# Engineering a nanobody against BolA

The target was the cell division protein BolA from Gammaproteobacteria.

Target sequence: METNQVETLLKDALSLDEIIVKANGSHYEVIAVGTCFDGLRRLKREQLIYGPLMDTIKDGTIHAVSIRAFTPDEWQKERKFILPQ

Starting nanobody, numbered sequentially along the chain: QVQLQESGGGLVQAGGSLKLSCTASGLSLRYFSTGWFRQIARKKREFVASISGYDGTTNYLDSVKGRFIISRDDAKNTLYLQMNSLKPEDTAVYYCAALAVFGNLDRPEDYAYWGQGTQVTVSS

All structures and binding effects described here came from computation rather than measurement.

## 1. Gly26Asn/Ala100Gln

Gly26Asn/Ala100Gln probably impaired binding, according to the prediction. The mutations placed polar amides in the nanobody's CDR1 and CDR3 loops, respectively. Neither this variant nor the starting design had a reliable binding orientation, so contacts could not explain the difference. The starting design remained the parent, the best design so far.

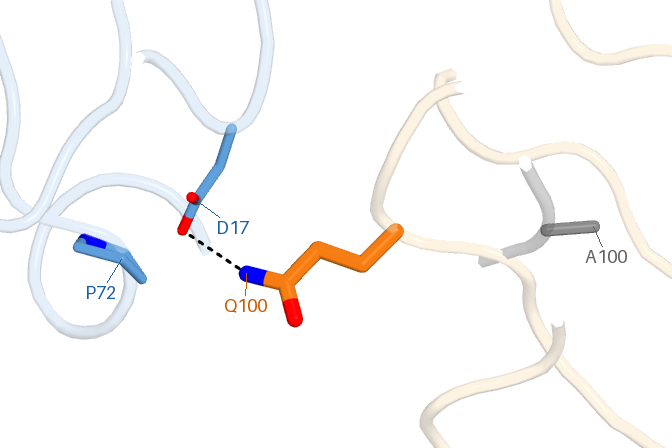
Ala100Gln near target Asp17 and Pro72, with the old binder laid onto the new pose (old side chain gray, new orange, target residues blue). In every panel, a dashed line is a polar contact in that particular model; the discussion ignores those that don't recur across predictions.

## 2. Gly26Thr/Arg30Lys/Leu99Ile

For Gly26Thr/Arg30Lys/Leu99Ile, the predicted binding verdict was unfavorable. The variant kept the positive charge at CDR1 position 30 but introduced β-branched residues, which restrict the backbone, in CDR1 and CDR3. Its placement on BolA was uncertain, and no single mutation could be blamed.

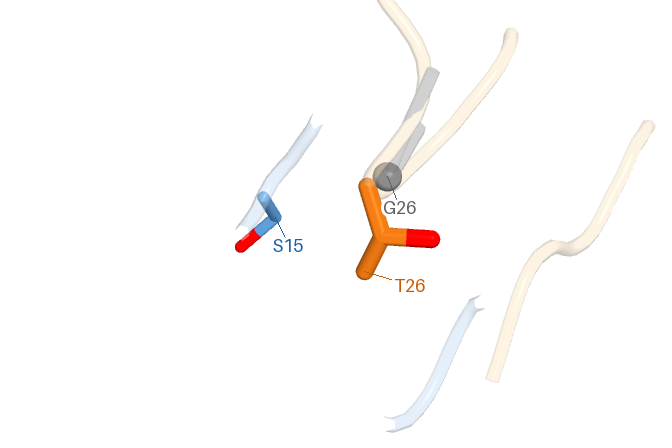
Gly26Thr beside target Ser15.

## 3. Gly26Pro

With Gly26Pro in place, the binder was predicted to underperform the parent, again without a dependable pose. Proline locks the backbone and lacks an amide hydrogen. Since every variant replacing Gly26 had fared worse, CDR1 may have needed glycine's conformational freedom, although only this variant tested the position alone.

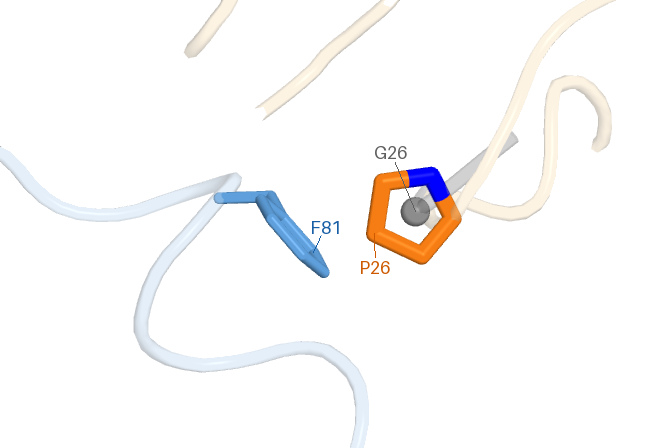
Gly26Pro near target Phe81, with the old binder laid onto the new pose.

## 4. Tyr31Pro/Phe102His/Tyr111Phe

Relative to the parent, Tyr31Pro/Phe102His/Tyr111Phe made the computed interaction weaker. It removed an aromatic ring from CDR1, and in CDR3 made one ring more polar and stripped another of its hydroxyl. With no trustworthy complex to inspect, the cause remained unknown.

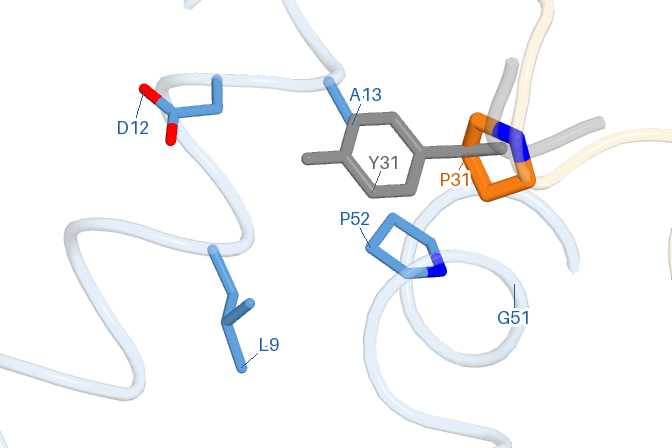
Tyr31Pro with target Leu9, Asp12, Ala13, Gly51 and Pro52.

## 5. Leu29Phe/Tyr54Ser/Arg107Glu

The Leu29Phe/Tyr54Ser/Arg107Glu change was predicted to help binding, and a credible pose emerged. Yet Phe29 in CDR1 and Glu107 in CDR3 made no consistent contact with BolA, while Ser54 in CDR2 only grazed the target's Asp55. The benefit may have been indirect, arising from loop shape or overall charge. This variant became the parent.

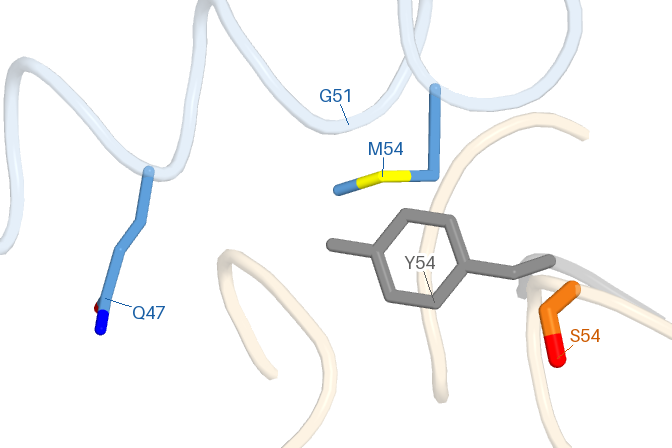
Tyr54Ser with target Gln47, Gly51 and Met54.

## 6. Ser28Met/Tyr31Glu/Val101Gln

Ser28Met/Tyr31Glu/Val101Gln probably impaired binding severely, as modelled, and left no reliable pose. In the parent's CDR1, Ser28 hydrogen-bonded to the backbone of target Asp12 and Ala13. Tyr31 hydrogen-bonded to Asp12 and lay against it and target Leu9, Ala13 and Pro52. In CDR3, Val101 rested on the target's helical Gly51 and Met54.

Methionine lacks serine's hydroxyl, glutamate could repel Asp12, and glutamine brings polarity to a nonpolar contact. Any of these might have contributed, and the variant was discarded.

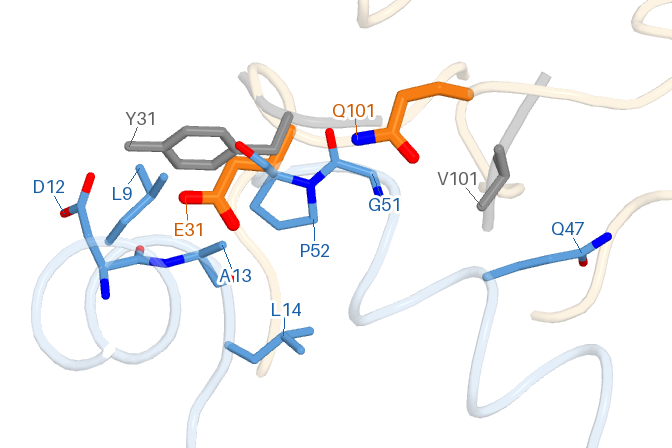
Tyr31Glu/Val101Gln laid onto the parent's pose, with target Leu9, Asp12, Ala13, Leu14, Gln47, Gly51 and Pro52.

## 7. Pro108Glu

For Pro108Glu, the computed verdict was neutral. Neither residue at this CDR3 position touched BolA consistently. Elsewhere, binder Leu99 gained packing against target Leu48, while binder Ala100 lost its contact with target Gln47, suggesting a small rearrangement without net benefit. The parent was kept.

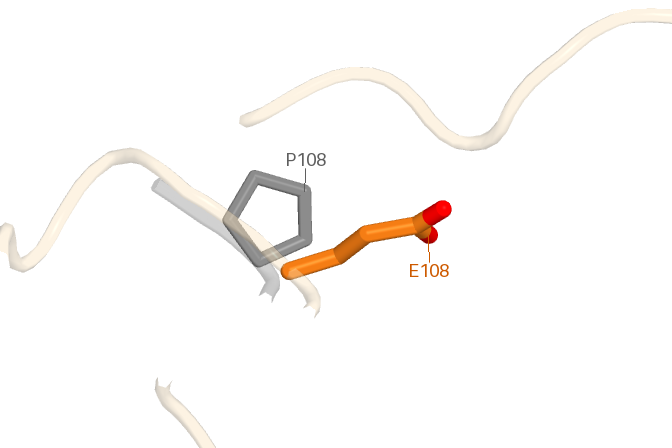
Pro108Glu, with no target residue close enough to be drawn.

## 8. Pro108Glu/Asp110Pro

With Pro108Glu/Asp110Pro in place, the binder was predicted to outperform the parent. Glu108 still had no lasting target contact. Pro110 preserved the backbone hydrogen bond that Asp110 had made to target Lys44, and binder Glu109 gained one to the same lysine.

Proline can still accept a hydrogen bond through its carbonyl, and its ring may have held CDR3 in a suitable shape. Because Pro108Glu alone had been neutral, the gain likely required Asp110Pro, by itself or in combination. Both mutations were carried forward.

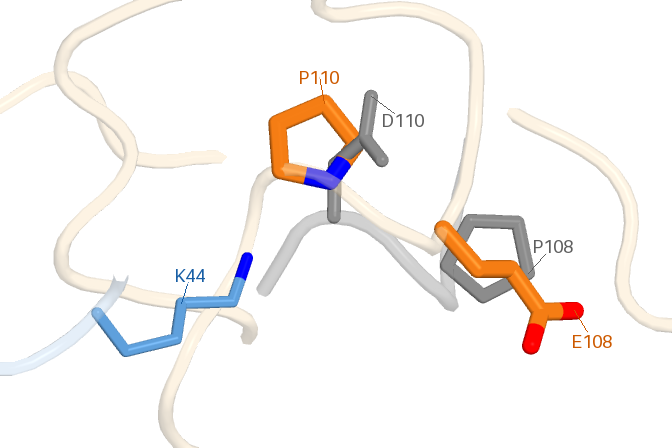
Pro108Glu/Asp110Pro with target Lys44.

## 9. Tyr31Lys/Phe32His/Tyr111Arg

Relative to the parent, Tyr31Lys/Phe32His/Tyr111Arg made the predicted interaction much weaker, with no dependable pose. Beside the binder's Tyr31, Phe32 had packed against target Leu14, Leu48 and Pro52, whereas Tyr111 in CDR3 had merely brushed target Lys44. Lysine and histidine were plausibly too polar for the largely hydrophobic patch under CDR1, and arginine may have repelled Lys44. These effects could not be separated.

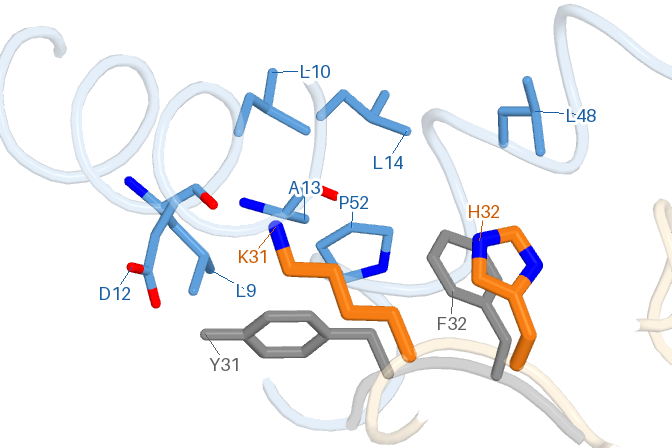
Tyr31Lys/Phe32His laid onto the parent's pose, with target Leu9, Leu10, Asp12, Ala13, Leu14, Leu48 and Pro52.

## 10. Ser28Met/Phe32Pro/Tyr113Val

The Ser28Met/Phe32Pro/Tyr113Val change was computed to hurt binding greatly, and the orientation became uncertain. In the parent, Ser28 fitted against target Ala13, Phe32 covered the hydrophobic patch, and Tyr113 in CDR3 hydrogen-bonded to the backbone of target Cys36. Proline offers far less surface than phenylalanine, and valine has neither tyrosine's reach nor its hydroxyl, so both loops may have lost anchors at once.

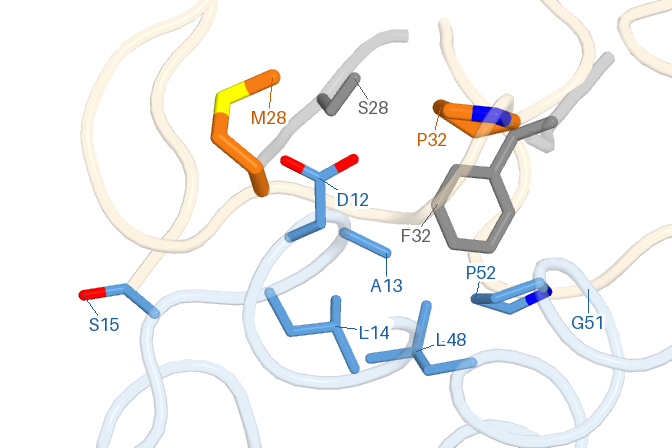
Ser28Met/Phe32Pro laid onto the parent's pose, with target Asp12, Ala13, Leu14, Ser15, Leu48, Gly51 and Pro52.

## 11. Glu109Asp

Glu109Asp probably impaired binding sharply, judging from the model, which no longer gave a reliable pose. The mutation kept the charge and removed just one methylene from this CDR3 side chain. Glu109 had bonded to target Lys44 through its backbone, so that contact did not readily explain the loss. Aspartate may have favored another loop conformation or reached less well toward the lysine.

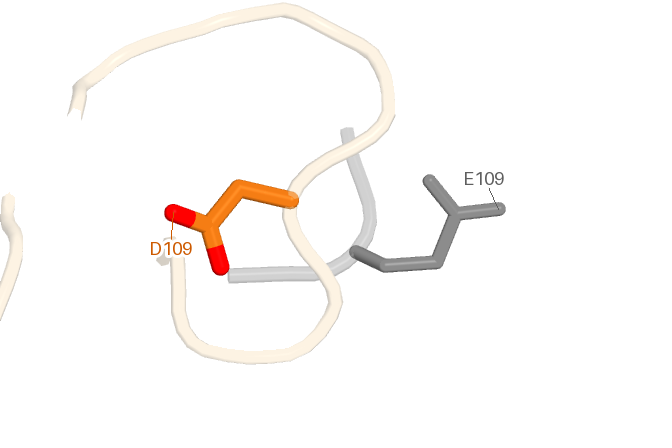
Glu109Asp, with no target residue near enough to be shown.

## 12. Phe32Ile/Glu109Asp

For Phe32Ile/Glu109Asp, the predicted verdict was strongly unfavorable, and the pose was again unresolved. Isoleucine kept position 32 hydrophobic but removed the flat ring that had met target Leu14, Leu48 and Pro52. Since Glu109Asp alone had caused a large loss, this variant could not show whether isoleucine was tolerated.

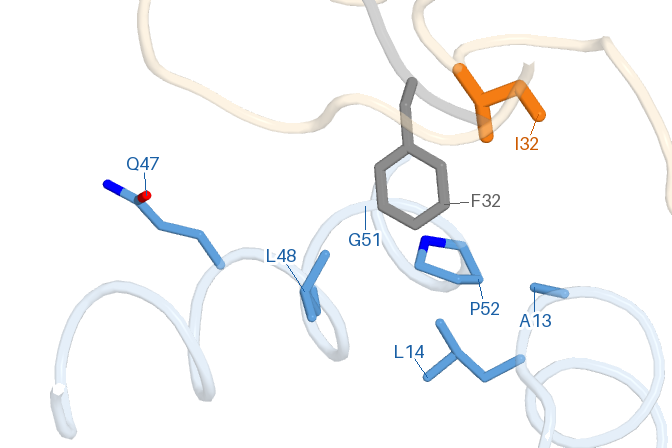
Phe32Ile with target Ala13, Leu14, Gln47, Leu48, Gly51 and Pro52.

## 13. Leu99Gly

With Leu99Gly in place, the binder was predicted to outperform the parent by a wide margin. Leu99 in CDR3 had packed against target Leu48, whereas glycine made only slight contact with it. Reduced packing did not itself explain the gain. Removing the bulky side chain may have let neighboring residues settle more closely onto the target helix, or allowed CDR3 a better backbone conformation. This variant became the parent.

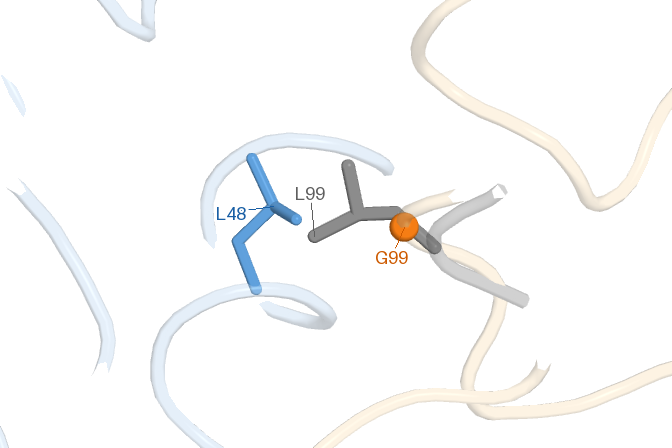
Leu99Gly beside target Leu48.

## 14. Tyr31Phe

Relative to the parent, Tyr31Phe made the modelled interaction neither stronger nor weaker. Phenylalanine lost the hydrogen bond to target Asp12 but still packed against Asp12, Ala13 and Pro52. The ring therefore appeared to matter more than its hydroxyl, perhaps because an exposed hydrogen bond competes with water. Tyr31 was retained.

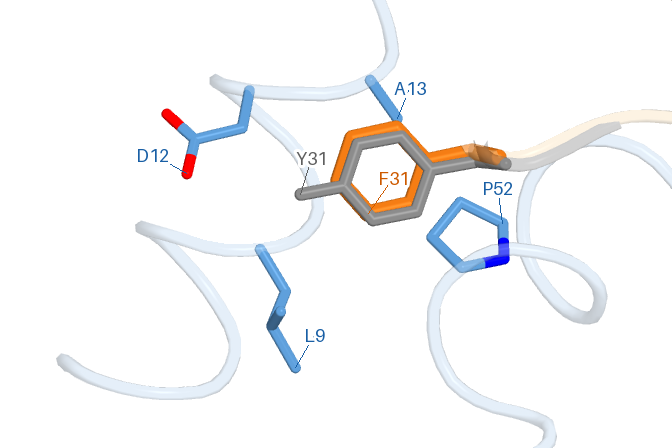
Tyr31Phe with target Leu9, Asp12, Ala13 and Pro52.

## 15. Ser28Gly/Tyr31Arg/Phe32His

The Ser28Gly/Tyr31Arg/Phe32His change was predicted to hurt binding badly, leaving no credible pose. Glycine removed the hydroxyl with which Ser28 had bonded to the backbone of target Asp12. Arginine and histidine replaced rings that together covered target Ala13, Leu14, Leu48 and Pro52. Although arginine could in principle pair with Asp12, the combined loss of hydrogen bonding and nonpolar packing likely outweighed any such benefit.

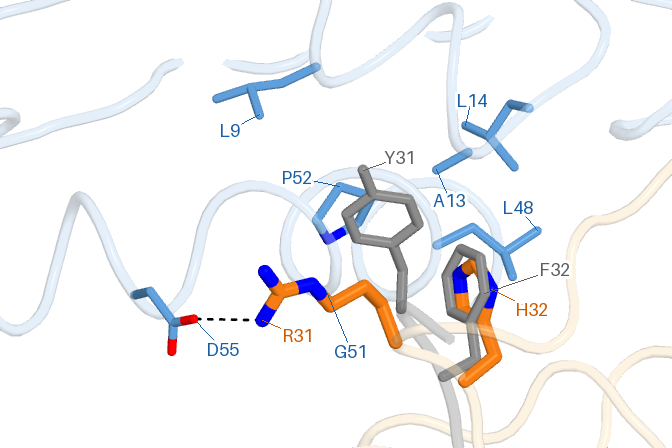
Tyr31Arg/Phe32His with target Leu9, Ala13, Leu14, Leu48, Gly51, Pro52 and Asp55.

## 16. Ser54Tyr

Ser54Tyr probably made no difference to binding, according to the prediction. Ser54 had no persistent target contact, and the restored tyrosine lay against target Lys58 without evident benefit. This CDR2 position seemed peripheral, which hinted that the gain in variant 5 owed more to the other two mutations. Ser54 was kept.

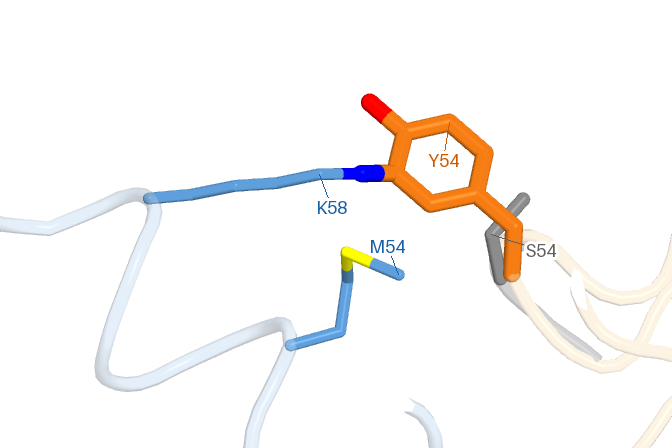
Ser54Tyr with target Met54 and Lys58.

## What BolA wants from a binder

The best design was variant 13, carrying Leu29Phe/Tyr54Ser/Leu99Gly/Arg107Glu/Pro108Glu/Asp110Pro. It had a confidently modelled interface and was predicted to bind far better than the starting nanobody.

Final sequence: QVQLQESGGGLVQAGGSLKLSCTASGLSFRYFSTGWFRQIARKKREFVASISGSDGTTNYLDSVKGRFIISRDDAKNTLYLQMNSLKPEDTAVYYCAAGAVFGNLDEEEPYAYWGQGTQVTVSS

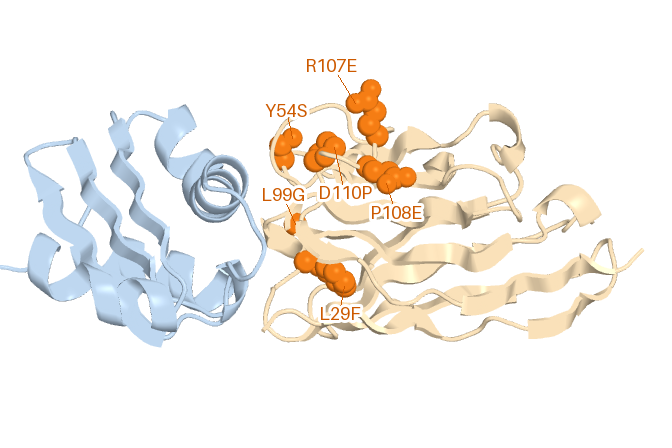
The final complex, with the target pale blue, the binder pale orange and side chains that differ from the start as orange spheres.

In CDR1, the predictions favored aromatic residues at positions 31 and 32, covering target Ala13, Leu14, Leu48 and Pro52. Tyrosine or phenylalanine served at 31, while Phe32 was never tested alone. Alongside them, binder Gly26 and Ser28 hydrogen-bonded to the target backbone at Asp12, Ala13 and Ser15, and Arg30 formed a salt bridge with target Asp12.

In CDR3, the models favored glycine at 99, with hydrophobic Val101 and Phe102 lying along the target helix at Gln47, Tyr50, Gly51 and Met54. Binder Glu109 and Pro110 engaged target Lys44 through their backbones, and Glu109 added a salt bridge. Binder Tyr113 bonded to the backbone of target Cys36 and packed against target Leu40 and Leu48.

The predictions argued against shortening Glu109, keeping leucine at 99 or replacing Gly26, and, on evidence from combined mutations, against charged or strongly polar substitutes for the CDR1 rings. They favored preserving these anchors while adjusting the residues that support them, since none of the retained mutations added a substantial side-chain contact of its own.